# A minibinder for a P-II family nitrogen regulator

A phenylalanine projects from a helix of the P-II family nitrogen regulator of Neptuniibacter, and a 79-residue minibinder lays its β-sheet across it. All structures and outcomes here are model predictions, and experiments might show something different.

Target sequence: MALKKVSAIVDEMRLNFIEDALIQSGVRGYTIHEVRGRGLYNDAYQQRELVNHTQVDVYTSEEQAEKIAELIMDTASQSGDSEGLVAILPVDGLYWMYDRKKATEDDFTFNEWGDDA

Starting binder: SKILRVTLESKRGLRLNLNINLDIGFGYVIVLDEEEAKELFEIAKRKLADYNFEVELQKKYSKKEKRPFWAVVVRRKKQ

Predicted complex (target, then binder):
Amino acid sequence: MALKKVSAIVDEMRLNFIEDALIQSGVRGYTIHEVRGRGLYNDAYQQRELVNHTQVDVYTSEEQAEKIAELIMDTASQSGDSEGLVAILPVDGLYWMYDRKKATEDDFTFNEWGDDA
Amino acid sequence: SKILRVTLESKRGLRLNLNINLDIGFGYVIVLDEEEAKELFEIAKRKLADYNFEVELQKKYSKKEKRPFWAVVVRRKKQ
Repeated sequence: MALKKVSAIVDEMRLNFIEDALIQSGVRGYTIHEVRGRGLYNDAYQQRELVNHTQVDVYTSEEQAEKIAELIMDTASQSGDSEGLVAILPVDGLYWMYDRKKATEDDFTFNEWGDDA
Repeated sequence: SKILRVTLESKRGLRLNLNINLDIGFGYVIVLDEEEAKELFEIAKRKLADYNFEVELQKKYSKKEKRPFWAVVVRRKKQ
């Protein structure tokens, strides 16, 4: 049906743990970008307008996008408050390079450990 | 999400919460001092001994802060 991109701006100190959480949940495909931006962080003591941030992008299904966004936010805050944002963007079409086939929602899963009792 | 919260306290009084996401079997806590990181790591291993978790002490480097930091990391063991 519909595909989404979950795009997160996160603290570089939290990046590896966010990666670990994504991998543990069954998300295997994501990209990492170093970016500069004018943050939403209200730090009047700092006079710089551009601050280095890390962007994590995850392509996924509409069904899983909210769960992945929540996971990123929860993981970023596991060791205290963290700044940043998460956006969910529509994806009109996505193709796999290795076989040139268009991705479908069935290509994406989100696993939860220890759910069965 | 289901969270298991483990309080870790060093001899010098640093108190941190190690929050473990039970849905995915993953948790971590950042520790800025090496000696306290080693101490809190040992405490975490003891408190989690009866769980099916691996506990690891990781040393990391912050490019932004230009200094090392540590993390006590918890993952569910693989079968």

That phenylalanine, the target's Phe17, meets binder residues Phe26, Tyr28, Ile30, Lys60, Ala71 and Val73. Nearby, the binder's backbone hydrogen-bonds to the target's Gln78 and Ser79. Each round alters the incumbent, the best design so far, and is judged against it.

## Round 1: D23P and F26R

The binder's loop residue Asp23 shares a backbone hydrogen bond with target Trp113 but lies near the like-charged Glu112. Phe26, on the binder's third strand, rests against target Phe17, Asp20 and Ala21. Together, the substitutions are predicted to strengthen binding, and both enter the incumbent.

Pro23 only grazes target Gly114. Arg26 forms salt bridges with target Asp20 and Asp116, lies against Gln24 and keeps the backbone bond to Gln78, while binder Arg75 loses its bridge to Asp20. Relieving repulsion and adding a complementary charge could both help, but their contributions cannot be separated.

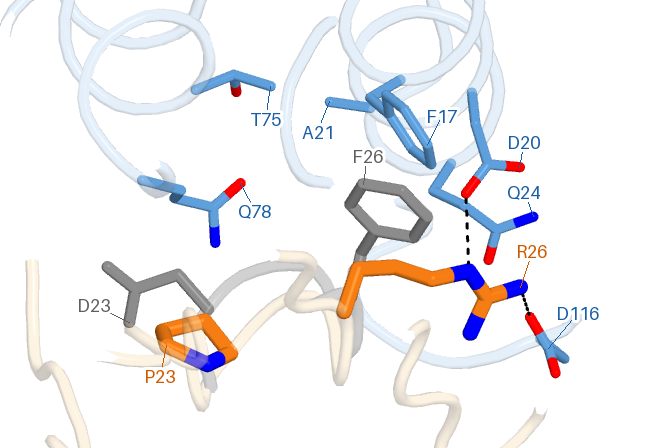
F26R and D23P with target residues including Phe17, Asp20, Gln24 and Asp116; old side chains are gray, new ones orange and target residues blue. These views use one predicted model apiece and draw its polar contacts as dashes; the text follows the consensus of the predictions, so the two can differ.

## Round 2: L32W and K78R

In the binder's loops, Leu32 brushes target Met13 and Lys78 brushes target Asp116. Introducing the pair leaves predicted affinity about the same, so neither is kept. Trp32 settles against Met13, but Arg78 finds no lasting partner, and lost packing elsewhere may offset any benefit.

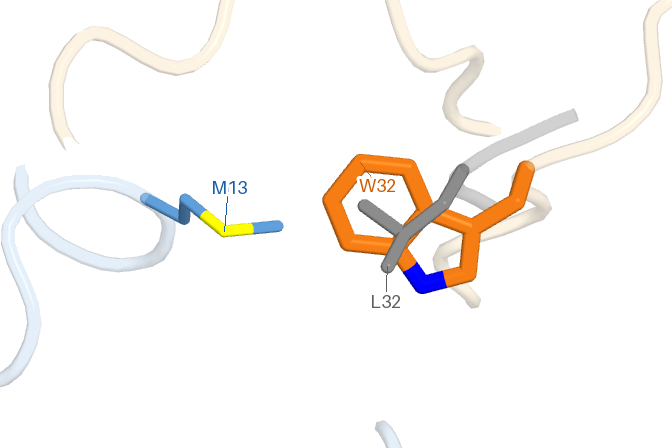
L32W beside target Met13.

## Round 3: I20Q

Ile20, on the binder's second strand, makes only glancing contact with target Gln78. With I20Q, predicted binding falls far below the incumbent's, and the substitution is dropped. The variant cannot be placed reliably on the target, so contacts offer no explanation. Isoleucine may support the binder's own fold in a way that polar glutamine cannot.

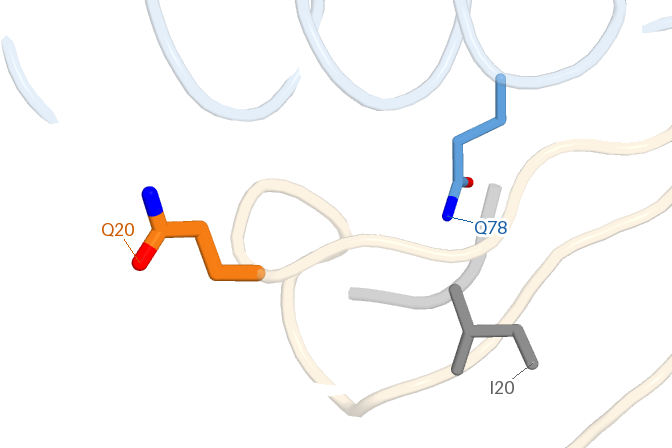
I20Q near target Gln78, with the variant overlaid on the earlier design's pose.

## Round 4: K78P

The binder's Lys78 lies at the fringe of target Asp116. The computed outcome of K78P is no real change in binding, and lysine stays. Proline makes no steady contact, and binder Arg26 loses its bridge to Asp116, which suggests that this bridge is dispensable.

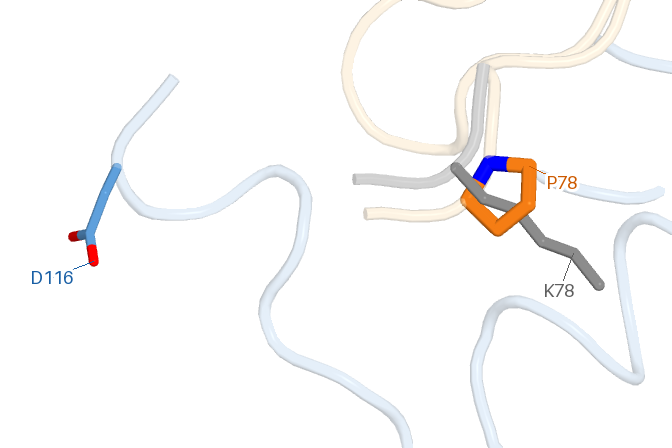
K78P near target Asp116.

## Round 5: E65L

Glu65, in a binder loop, skims target Met13. The binder with E65L is predicted to be comparable to the incumbent, which stands. Leucine packs against the methionine, a suitable nonpolar partner, but contacts slip elsewhere, including binder Lys64 against target Asn52.

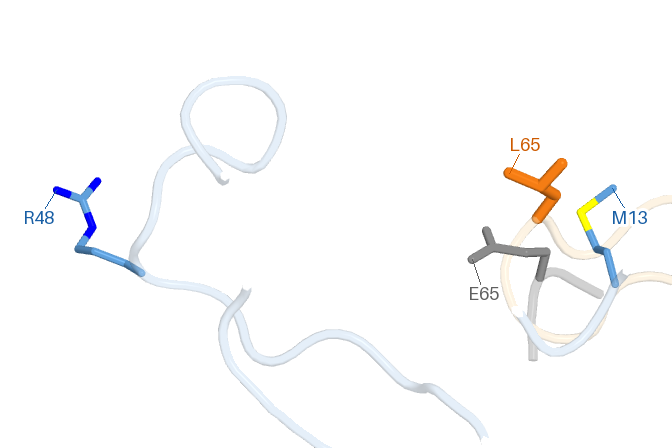
E65L with target Met13 and Arg48.

## Round 6: V29I

Val29, on the binder's third strand, rests on target Ser79. V29I counts as neutral for predicted binding and is set aside. The larger isoleucine scarcely reaches Ser79, so close side-chain packing here seems to matter little.

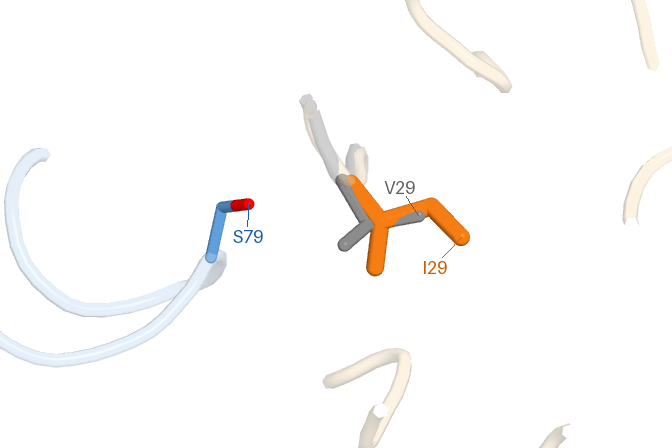
V29I beside target Ser79.

## Round 7: E65W

Tryptophan replaces the binder's Glu65, at the edge of target Met13. The substitution is predicted to leave binding essentially unchanged, and glutamate remains. Despite its size, the ring only brushes target Glu12 and Met13, apparently finding no pocket to fill.

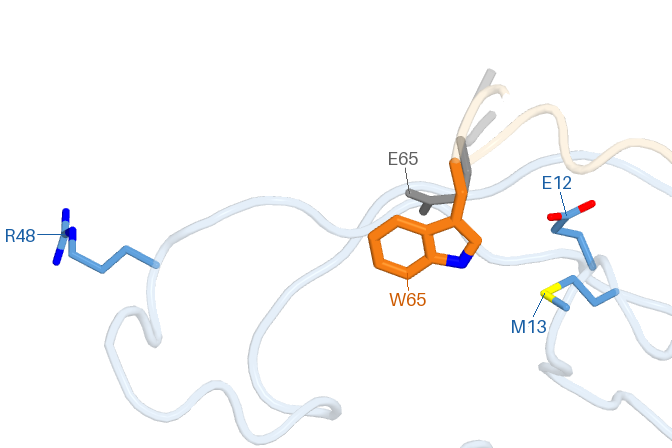
E65W with target Glu12, Met13 and Arg48.

## Round 8: E65I

Isoleucine takes the place of binder Glu65 and its light contact with target Met13. Introducing it makes no real difference to modelled affinity, and the incumbent holds. Like leucine, it packs on Met13, but this loop may be too peripheral for such packing to count.

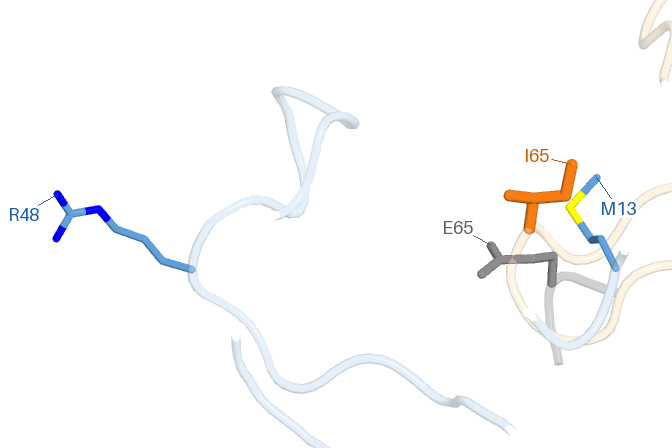
E65I with target Met13 and Arg48.

## Round 9: R26V

The binder's Arg26 pairs with target Asp20 and Asp116 and lies along Gln24. With valine there, predicted binding is greatly weakened, so arginine stays.

Val26 keeps only the backbone bond to target Gln78. Binder Arg75 regains its bridge to Asp20, evidently without making up the loss. Valine probably lacks both the reach and the charge that this acidic patch favors.

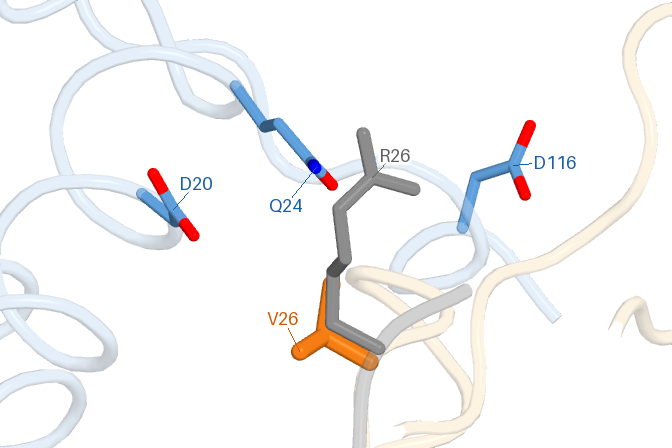
R26V with target Asp20, Gln24 and Asp116.

## Round 10: E36D

Glu36, on the binder's helix, has no stable contact with the target. The predicted outcome of E36D is much the same binding, and it is not adopted. Aspartate keeps the charge and likewise stays clear of the target, which probably explains the indifference.

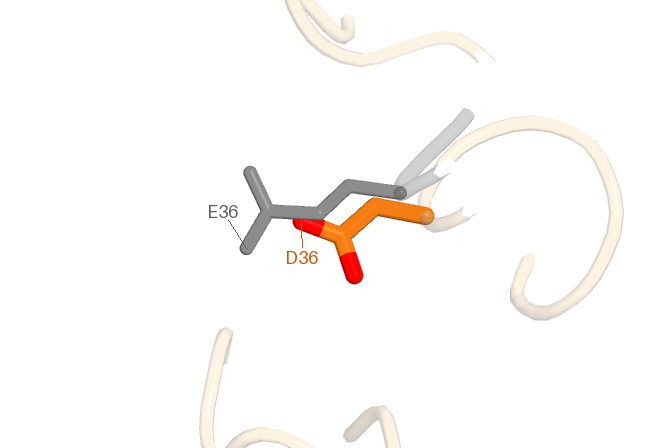
E36D, with no target residue close enough to draw.

## Round 11: K60H

Lys60, on the binder's fourth strand, leans on target Phe17. The binder with K60H is predicted to bind more strongly and becomes the incumbent.

His60 packs against both Phe17 and target Asn16 and hydrogen-bonds to the latter. Its compact ring, both aromatic and polar, plausibly suits these neighbors better than a flexible lysine. Shifts elsewhere may contribute: binder Arg75 again pairs with target Asp20, and binder Arg76 takes over target Asp116 from Arg26.

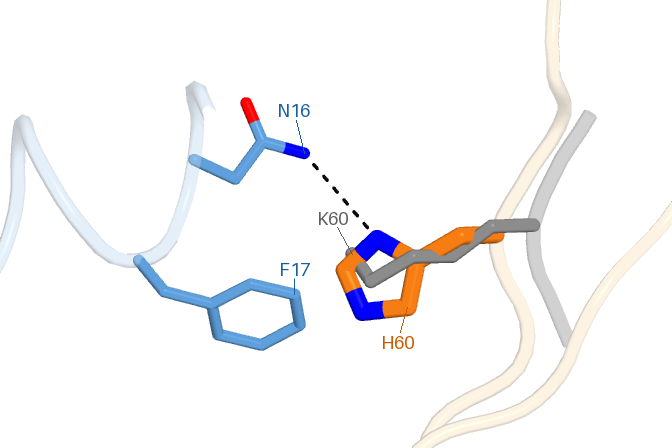
K60H with target Asn16 and Phe17.

## Round 12: K2R and E65M

Neither Lys2 nor Glu65, both in binder loops, steadily touches the target in this incumbent. The pair rates as neutral for predicted binding and is not carried forward. Arg2 stays out of contact, while Met65 packs on target Met13 and binder Lys64 gains a salt bridge to target Asp11. Again, extra contact from this loop brings no evident reward.

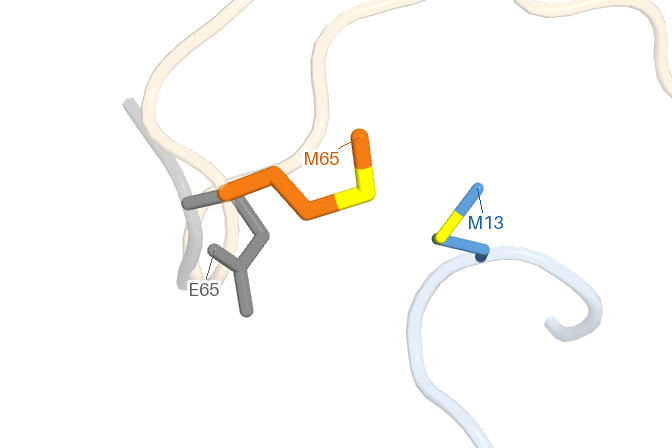
E65M beside target Met13.

## Round 13: P23L

The binder's Pro23 now rests against target Trp113. P23L is predicted to weaken binding, and proline is retained.

Leucine merely skims target Glu112, Trp113 and Gly114. Binder His60 also loses its packing on target Asn16, and binder Arg75 its bridge to target Asp20. Since leucine is uncharged too, proline seems to offer more than the removal of aspartate's charge, perhaps by stiffening the loop.

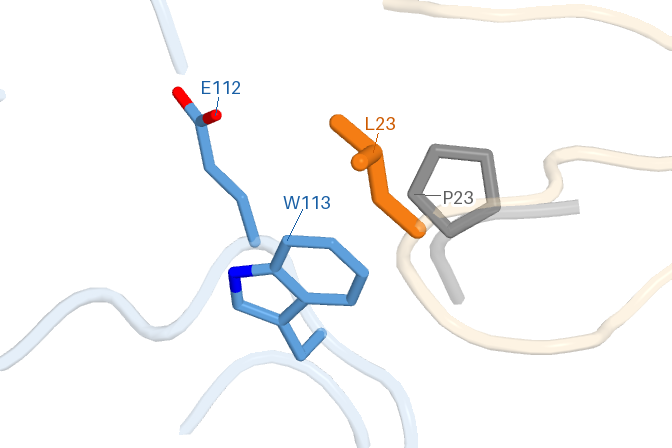
P23L with target Glu112 and Trp113.

## Round 14: K64N

Lys64, in a binder loop, lies against target Glu12. Introducing asparagine leaves expected affinity about level, so the incumbent is unchanged. Asn64 keeps that packing and hydrogen-bonds to target Asn52, including its backbone. At an exposed edge, such bonds may simply replace bonds to water.

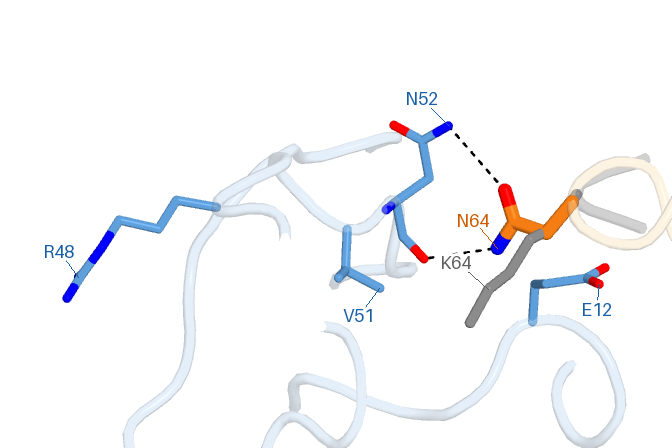
K64N with target Glu12, Arg48, Val51 and Asn52.

## Round 15: S1F and S62T

The binder's Ser1 grazes target Glu70 and Asp74, while Ser62, on its fourth strand, hydrogen-bonds to target Glu12. With both substitutions, predicted binding drops sharply, and both are discarded.

Phe1 makes no lasting contact, and Thr62 packs on Glu12 without the hydrogen bond. Binder Asn19 also loses a bond to the backbone of target Gln78. Threonine's extra methyl group may disturb the fit, but neither substitution is tested alone.

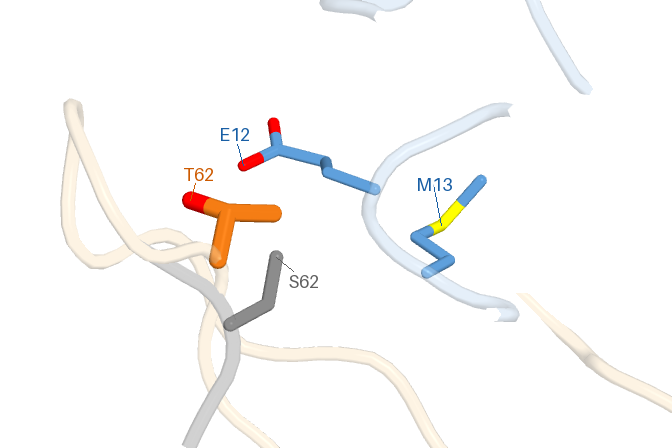
S62T with target Glu12 and Met13.

## Round 16: K64S

Serine replaces the binder's Lys64, which packs on target Glu12. The computed outcome is no appreciable change in binding, and lysine stays. Ser64 hydrogen-bonds to Glu12, as does the backbone of binder Lys63. With lysine, asparagine and serine faring alike, the positive charge here appears unnecessary.

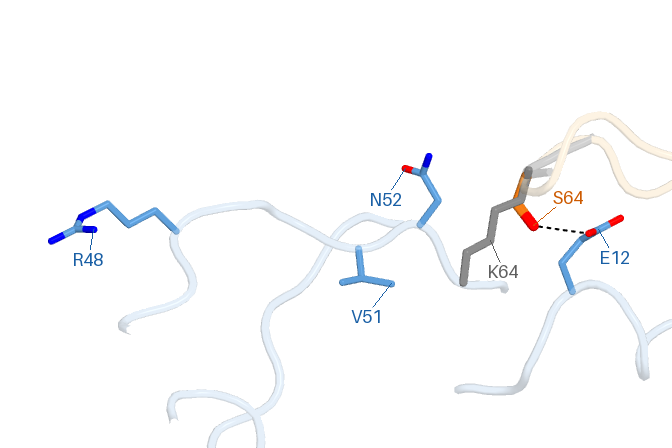
K64S with target Glu12, Arg48, Val51 and Asn52.

## The resulting design

The best design carries D23P, F26R and K60H. It is predicted to bind far better than the starting binder, with a confidently modelled interface.

Final binder: SKILRVTLESKRGLRLNLNINLPIGRGYVIVLDEEEAKELFEIAKRKLADYNFEVELQKHYSKKEKRPFWAVVVRRKKQ

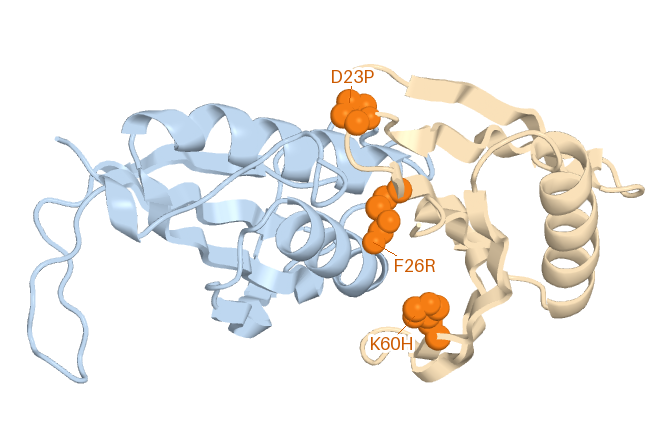
The final complex, with the target pale blue, the binder pale orange and side chains that differ from the start as orange spheres.

## What the target wants

The modelled interface rests on nonpolar cover for target Phe17 and Met13, supplied by binder Tyr28, Ile30, Phe69 and Ala71. Binder Asn19, Arg26 and Ile30 add backbone hydrogen bonds to target Gln78 and Ser79, and binder Arg75 and Arg76 pair with target Asp20 and Asp116. Apart from Arg26, these residues are never varied, so their roles are inferred from contacts.

Around this core, the predictions favor a long, positive side chain at binder position 26 facing target Asp20, histidine at 60 against target Asn16 and Phe17, and proline at 23 beside target Trp113. They disfavor valine at 26, leucine at 23, glutamine in place of Ile20, and S1F combined with S62T. Extra packing or hydrogen bonds from binder positions 64 and 65 bring no predicted gain.